Biochemist: The target is a LuxR family two component transcriptional regulator from Actinomycetes.

Target sequence: MLPDTTATRIVVADDHTLLRDTLCETLQIEDDFTICGVAGDGEEVLAVASRVKPDIVLLDLDMPQHNPFRSVATMRALTPSPKIIIVTMHDRADIVRKLLDAGAVGYLSKNVSRQHLVTTIRSVRDGQSVIVVVSGGLSAGNDAGHTVVLSAREVEVLALAAEALSNRQIAKKLAITEGTVKRHLHNCFEKLGADSRMAAVRKAREAALLEPEKPYFTSA

Starting minibinder: GKSALQKVLDILFTYLESFEEEGVSSFLAIVSAPDPDGNRETYRFDADLDSGELRLVEINEADPDANYQELVMDPDGFRRLRESL

Modelled complex:
Amino acid sequence: MLPDTTATRIVVADDHTLLRDTLCETLQIEDDFTICGVAGDGEEVLAVASRVKPDIVLLDLDMPQHNPFRSVATMRALTPSPKIIIVTMHDRADIVRKLLDAGAVGYLSKNVSRQHLVTTIRSVRDGQSVIVVVSGGLSAGNDAGHTVVLSAREVEVLALAAEALSNRQIAKKLAITEGTVKRHLHNCFEKLGADSRMAAVRKAREAALLEPEKPYFTSA
Amino acid sequence: GKSALQKVLDILFTYLESFEEEGVSSFLAIVSAPDPDGNRETYRFDADLDSGELRLVEINEADPDANYQELVMDPDGFRRLRESL
Repeated sequence: MLPDTTATRIVVADDHTLLRDTLCETLQIEDDFTICGVAGDGEEVLAVASRVKPDIVLLDLDMPQHNPFRSVATMRALTPSPKIIIVTMHDRADIVRKLLDAGAVGYLSKNVSRQHLVTTIRSVRDGQSVIVVVSGGLSAGNDAGHTVVLSAREVEVLALAAEALSNRQIAKKLAITEGTVKRHLHNCFEKLGADSRMAAVRKAREAALLEPEKPYFTSA
Repeated sequence: GKSALQKVLDILFTYLESFEEEGVSSFLAIVSAPDPDGNRETYRFDADLDSGELRLVEINEADPDANYQELVMDPDGFRRLRESL
């Protein structure tokens, strides 16, 4: 039994059957959502999306034999084009920029609340783009997931360090003290697990925290 | 209709409130929303929940050298900003 024409049609793609079923049950509580398909691998999600023409695809990154960049790009080329929200068990800050480039409009950890998931789906349906990357508390004491979040000031300082500016030059350019620059760099080194300035810059680039002039999806 | 900034702050408030409750140390959000005329605005939000320092800045891809004023606030300041709109 399907809701009326106003329902948001959602495909859920995840190879973890229990988690997928739980997501579907959670979403079906909402009167304005309909689950119109499920998929467990990258080939299946493309076939399902092409067939059922959903409004939204919730796409897990870690499905077997799955290239998420290709999947996102391929589905975004469909007519009508579904909006794609990445939902994953582990934050993958290192690939978020590439997923946005491929056409994803949302990115969430599966650790977020049901209300966050519902809110994000409604926001994306209404034309918003939402990317959230979490670090700290939930991953404290486990270093296996390489999720790193730098503050805006930390990114600014590290970006200038990557251009080979001295701490004094950075301080002058940002109108802050040299001591403040040292503190921001120290925090960057600790957050990145880096033992040198060059290592910090390299790790930040690998994690897509230093953005070399990349346009966003919503560029004018 | 709501401005793009109003839409962005509403979304960010939802995440901020829940992540504070869950004990999250920090998060980064990038949110893009249309205004009533269809023009899009994109914001970067950096939340350090251990310190309570929140940073919000508009991102302009067309001019990467542009220096938009970064708003630095605590959670009460964020709430006041949201209420002022």

Structural biologist: All structures and binding outcomes here are computed predictions, not measurements.

Biochemist: The first step is Glu61Ile, at a binder loop position with no steady target contact. If that is the only difference, does binding remain the same?

Structural biologist: Yes, it is predicted to stay about the same. Ile61 finds no lasting partner either, and binder Val24 loses its contact with target Leu138 at no evident cost. The starting design remains the parent sequence.

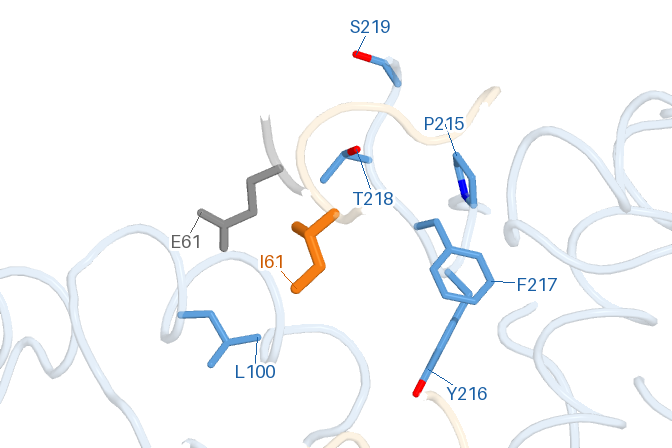
Glu61Ile, with the old side chain in gray, the new one in orange, and target residues, including Leu100, Tyr216 and Phe217, in blue. The close-ups each come from a single predicted structure, whose polar contacts are dashed; only those that persist from model to model count as bonds in the text.

Biochemist: Thr14Ser + Glu61Gly changes that loop position along with binder Thr14, which grazes target Thr119 from the first helix. Does the variant gain or lose affinity?

Structural biologist: It loses predicted affinity and is dropped. No reliable binding arrangement emerges, so contacts cannot explain the loss or assign it to either mutation.

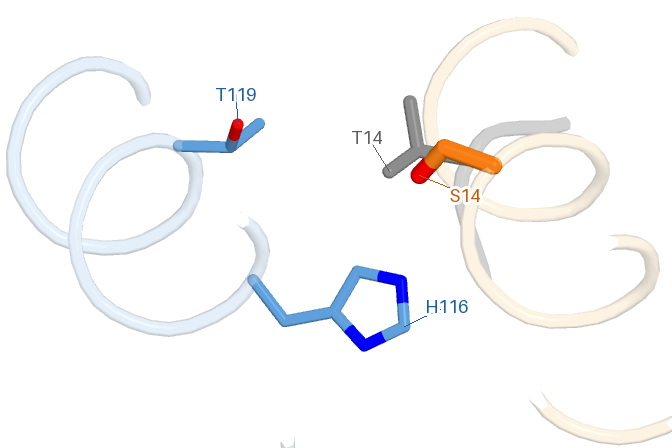
Thr14Ser beside target His116 and Thr119.

Biochemist: What is the expected outcome of Glu61His, again replacing the unengaged loop glutamate?

Structural biologist: Likely comparable to the parent sequence, which stays. The binder shifts and its Val24 leaves target Leu138, but His61 forms no stable contact. That probably explains why glutamate, isoleucine and histidine fare alike here.

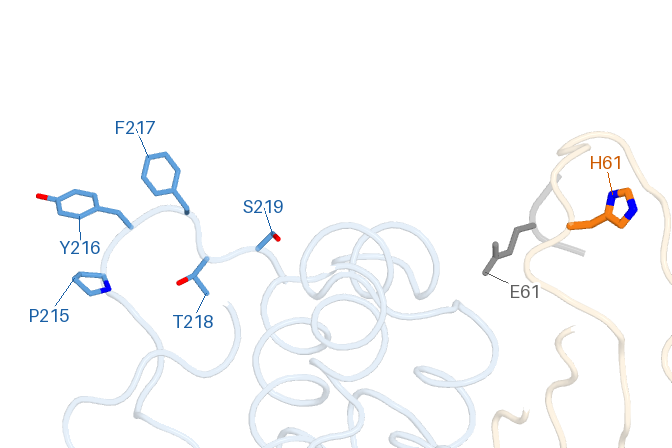
Glu61His with the target stretch from Pro215 to Ser219.

Biochemist: In the binder's first helix, Tyr15 rests against target His116, Val130 and Val132 and hydrogen bonds to Thr120. With Tyr15His, is binding increased, decreased or unchanged?

Structural biologist: Increased, in the prediction, so Tyr15His enters the parent sequence. His15 hydrogen bonds to target His116 and packs against His116, Thr119 and Val132. As the binder shifts, its Glu22 gains a hydrogen bond to target His116, while its Val24 loses target Leu138. The smaller polar ring may let the two helices settle together more favorably.

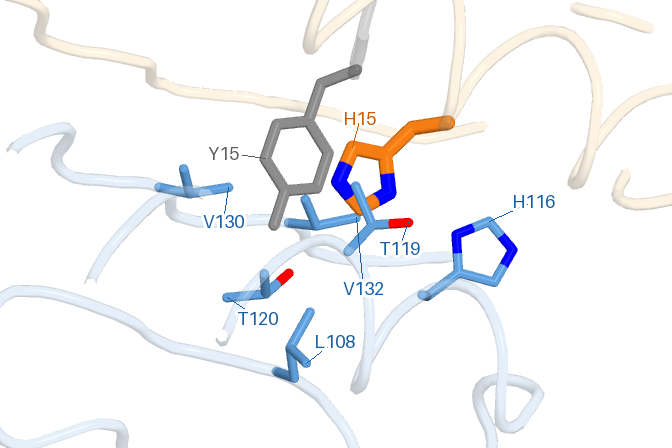
Tyr15His among target His116, Thr119, Thr120, Val130 and Val132.

Biochemist: Arg40, on the binder's second strand, hydrogen bonds to the backbone of target Gly127. What does Arg40Leu do to binding?

Structural biologist: It greatly weakens modelled binding, so arginine stays. Leu40 only brushes Gly127, and the binder moves, separating its His15 from target Thr119 and its Ile30 side chain from target Ile131. Leucine's side chain cannot donate a hydrogen bond, and losing that tether seems to loosen packing elsewhere.

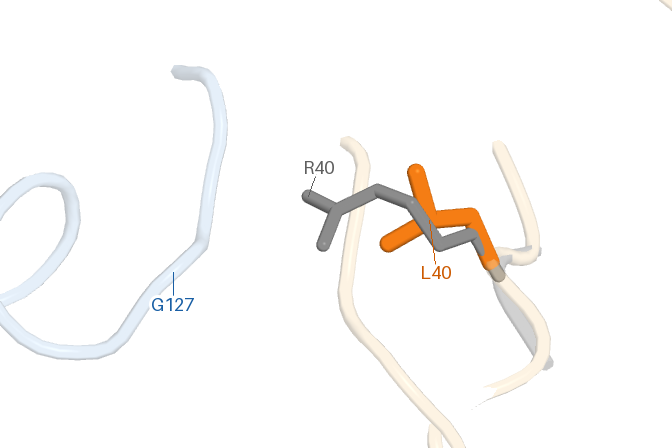
Arg40Leu near target Gly127.

Biochemist: Binder Glu22 hydrogen bonds to target Ser113 and His116, and binder Ser26, in the following loop, pairs backbone to backbone with target Ser135. Does binding remain the same with Glu22Thr + Ser26His?

Structural biologist: No, it is predicted to fall sharply, and the pair is discarded. The complex is too uncertain to read new contacts. Threonine may be too short to reach glutamate's partners, but the bulkier loop residue could also be responsible.

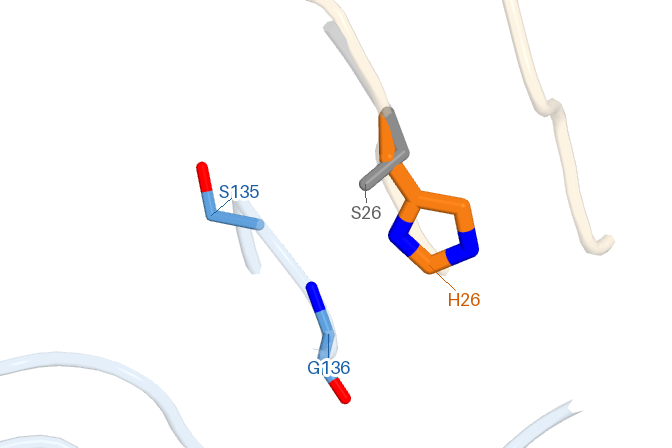
Ser26His beside target Ser135 and Gly136.

Biochemist: His15Arg replaces the binder ring that bonds to target His116 and lies against Thr119 and Val132. Is affinity gained or lost?

Structural biologist: Computed affinity is lost, so His15 stays. Arg15 hydrogen bonds to the target's His116 backbone and to Thr120, and still meets Thr119. However, the binder shifts, parting its Ile11 from target Ser123 and its Thr14 from target Thr119. The long side chain apparently makes its bonds at the expense of neighboring helix contacts.

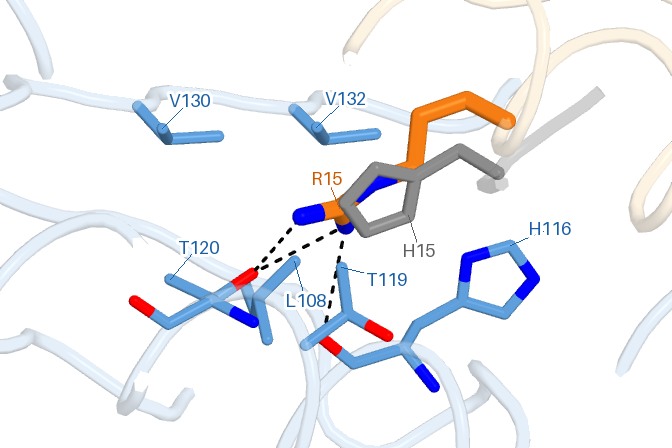
His15Arg with target His116, Thr119, Thr120 and Val132.

Biochemist: Binder Ser18 hydrogen bonds to target His116. On the binder's first strand, Leu28 and Ser32 make backbone bonds to target Val133 and Ser129 respectively, and Ala29 skims target Ile131 and Val132. What should we expect from Ser18Glu + Leu28Ile + Ala29Val + Ser32Gly?

Structural biologist: Binding is likely much impaired, and none of these is kept. The binder cannot be placed with confidence. A flexible glycine and extra branching could disturb the strand pairing, though no single mutation can be blamed.

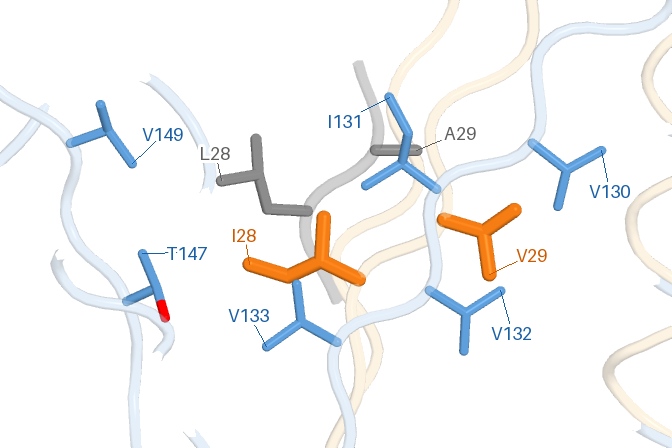
Leu28Ile + Ala29Val alongside target Val130, Ile131, Val132 and Val133.

Biochemist: Phe19, in the binder's first helix, nestles among target Val112, His116, Val132 and Val134. How does Phe19Trp affect binding?

Structural biologist: It weakens predicted binding severely, so phenylalanine is retained. There is no dependable complex to inspect, but this mutation stands alone. The mostly hydrophobic patch probably fits a phenyl ring and lacks room for the larger indole.

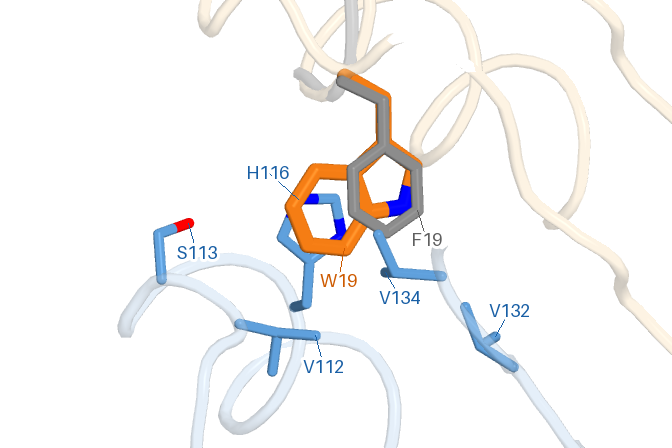
Phe19Trp amid target Val112, His116, Val132 and Val134.

Biochemist: Binder Ile11, in the same helix, touches target Ser123, Gln128 and Val130, while binder Asn67 sits in a loop without a steady partner. How would you classify the effect of Ile11Val + Asn67Pro?

Structural biologist: Predicted binding is increased, and both join His15 in the parent sequence. Val11 keeps only Val130, Pro67 stays unengaged, and a shift brings binder Ala33 against target Gln128. The shorter side chain may allow a closer approach, or proline may stiffen the loop; this step cannot separate the two.

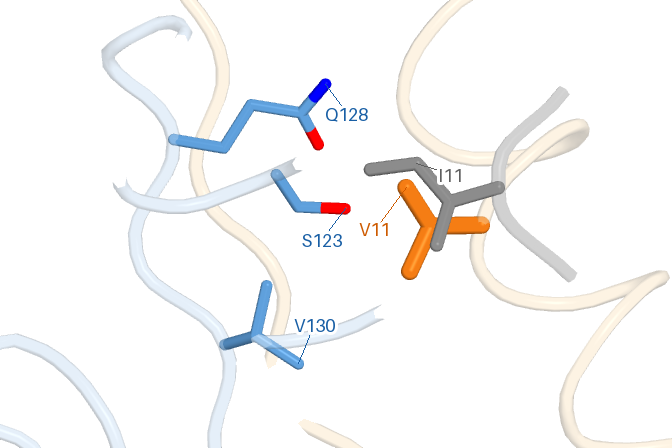
Ile11Val with target Ser123, Gln128 and Val130.

Biochemist: Phe19Leu + Val24Tyr alters the binder's ring in that hydrophobic patch and a loop valine that also leans on target Val134. With only these differences, does binding hold?

Structural biologist: No, it is expected to drop steeply, and the parent sequence stands. No trustworthy placement emerges. Leucine may underfill the space that tryptophan seems to overfill, but the tyrosine could be harmful too.

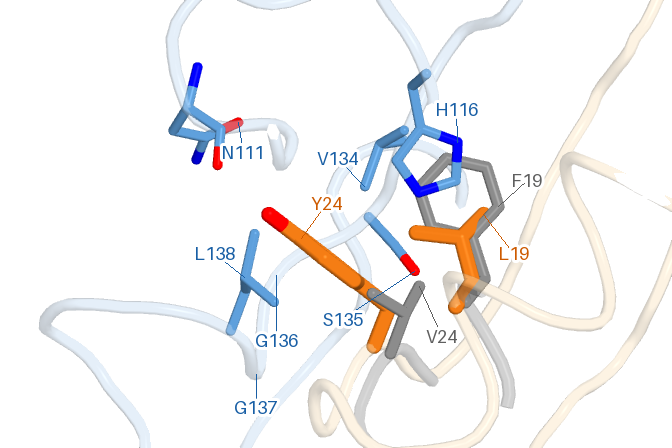
Phe19Leu + Val24Tyr near target His116, Val134 and Leu138.

Biochemist: Take Glu22Arg + Leu28Phe + Val31Ile + Asp65Asn. Binder Glu22 bonds to target Ser113 and His116, strand residues Leu28 and Val31 meet target Val133 and Val130 respectively, and loop residue Asp65 has no regular partner. Does affinity rise or fall?

Structural biologist: It falls in the prediction, so the set is left behind. Arg22 bonds to the backbone of target Asn111 instead. Phe28 keeps the backbone pairing and packs against target Ala93 and Val133, Ile31 retains Val130, and Asn65 remains free. The shifted binder also sets its Ala29 against target Val132. Losing glutamate's bonds may outweigh the added packing, although that mutation is not isolated.

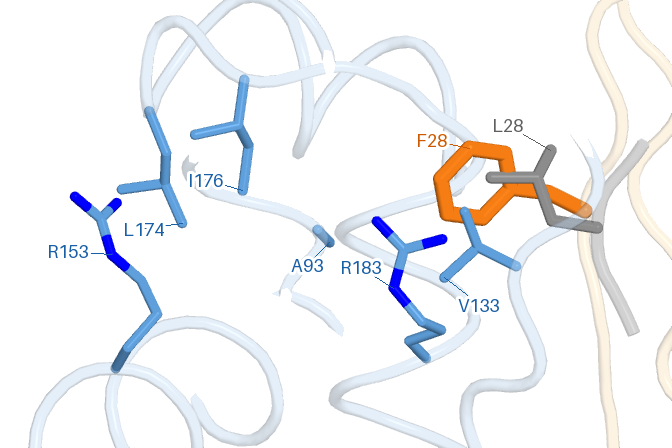
Leu28Phe with target residues including Ala93 and Val133.

Biochemist: Binder His15 bonds to target His116, and binder Ile30 meets target Ile131 through both backbone and side chain. What is the outlook for His15Leu + Ile30Asn?

Structural biologist: Likely far poorer binding than the parent sequence, so neither is adopted. The new contacts are uncertain. Leucine removes a hydrogen bonding ring, and asparagine puts a polar group opposite a hydrophobic one; either mismatch could account for the loss.

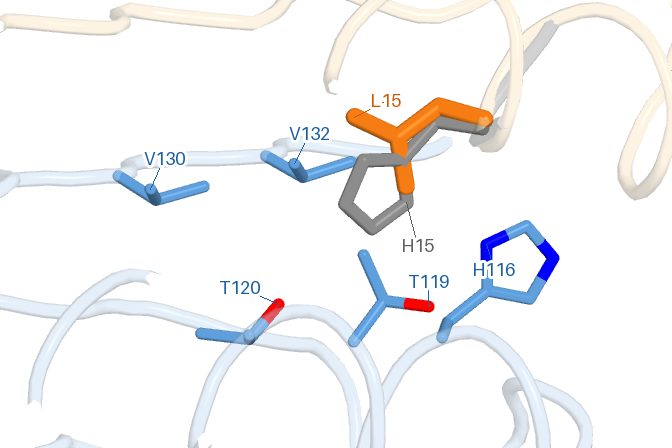
His15Leu among target His116, Thr119 and Val132.

Biochemist: In the binder loop, Val24 lies against target Val134, while Ser26 has a backbone bond and a further hydrogen bond to target Ser135. What does Val24Tyr + Ser26Val do?

Structural biologist: It weakens computed binding greatly and is rejected. In the shifted complex, Tyr24 touches Val134 and Ser135, and Val26 keeps only the backbone bond. Both variants carrying Tyr24 fare badly, suggesting that bulk is unwelcome there, but each includes another mutation.

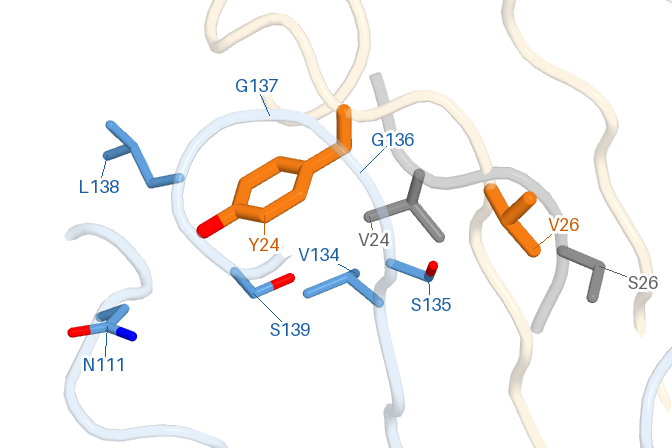
Val24Tyr + Ser26Val beside target Val134, Ser135 and Gly136.

Biochemist: Glu22Met + Arg44Leu replaces the binder's link to target Ser113 and His116, plus a second-strand arginine with no persistent target contact. Does binding stay the same?

Structural biologist: No, a large decrease is predicted, and the parent sequence is unchanged. No convincing complex forms. Methionine is a poor substitute for a hydrogen bond accepting carboxylate, which fits the losses with threonine and arginine there, though accompanying mutations cloud every case.

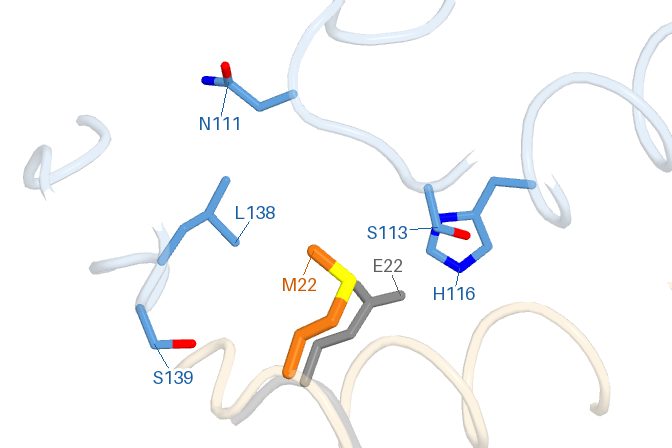
Glu22Met near target Asn111, Ser113 and His116.

Biochemist: In the current parent sequence, Ser18 rests on target His116, Ser26 bonds to target Ser135, and Glu61 now forms a salt bridge with target Arg97. Glu83, in the binder's second helix, has no steady contact. Does Ser18Leu + Ser26Pro + Glu61Pro + Glu83Ala gain or lose affinity?

Structural biologist: It gains predicted affinity and becomes the parent sequence. The binder shifts, with Leu18 reaching target Gln115 as well as His116. Pro26 preserves the backbone bond to Ser135 and packs against it, while Pro61 and Ala83 make no lasting contact. Leucine's larger surface and proline's restraint on the loop are plausible contributors, but the gain belongs to the set.

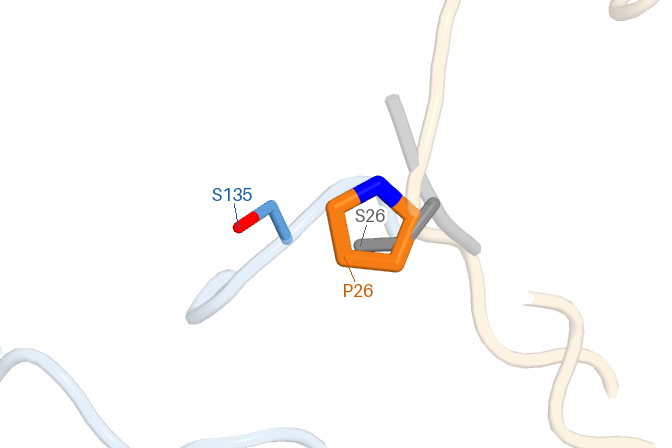
Ser26Pro next to target Ser135.

Biochemist: Binder Ala29 lightly touches target Ile131 and Val132, and Leu85, at the binder's tail, has no stable partner. What is expected of Ala29Ile + Leu85Ala?

Structural biologist: Binding is likely much impaired, so neither is carried forward. Ile29 only grazes Ile131. As the binder moves, its Phe27 gains target Val133 and Ser135, and its Leu28 packs against Val133. However, its Phe19 leaves target Val112, and its Pro26 loses both bond and packing with Ser135. Bulk at position 29 may displace the strand, consistent with the variant containing Val29, though the tail mutation could matter too.

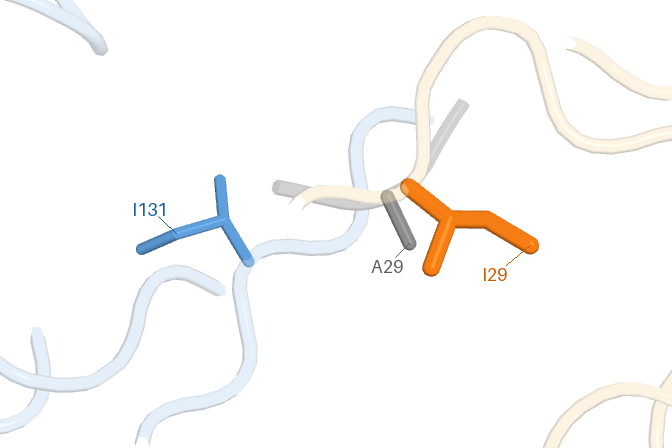
Ala29Ile beside target Ile131.

Biochemist: Which design is best overall?

Structural biologist: The one carrying Ile11Val + Tyr15His + Ser18Leu + Ser26Pro + Glu61Pro + Asn67Pro + Glu83Ala. It is predicted to bind far better than the start, with a confidently modelled interface.

Its sequence: GKSALQKVLDVLFTHLELFEEEGVSPFLAIVSAPDPDGNRETYRFDADLDSGELRLVEINPADPDAPYQELVMDPDGFRRLRASL

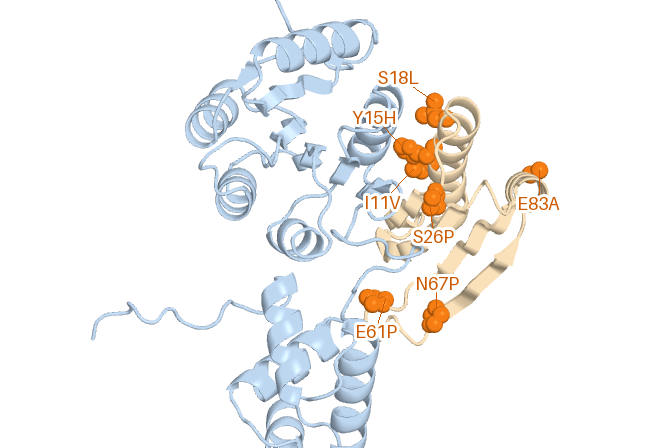
The whole final complex, with the target pale blue, the binder pale orange and side chains that differ from the start as orange spheres.

Biochemist: So what does this target want from a binder?

Structural biologist: The predictions favor a strand that pairs with the target's strand, and a helix packed alongside. Binder Pro26, Leu28, Ile30 and Ser32 make backbone bonds to target Ser135, Val133, Ile131 and Ser129 respectively, with Ile30 adding hydrophobic packing. A long hydrogen bond donor, binder Arg40, secures target Gly127.

On the binder helix, the clearest preferences are histidine at 15, bonding to target His116, and phenylalanine at 19, against target Val112, Val132 and Val134. Combined mutations give more tentative support to a compact valine at 11, leucine at 18 and a glutamate at 22 that reaches target Ser113 and His116, followed by valine at 24 and proline at 26 in the loop. Binder position 61 tolerates varied side chains.

The predictions argue against arginine at 15, tryptophan at 19 and leucine at 40, and less certainly against bulk at 24 or 29, a polar residue at 30, or replacing Glu22. Extra packing appears to be a poor trade when it displaces the existing hydrogen bonds along the strand or around target His116.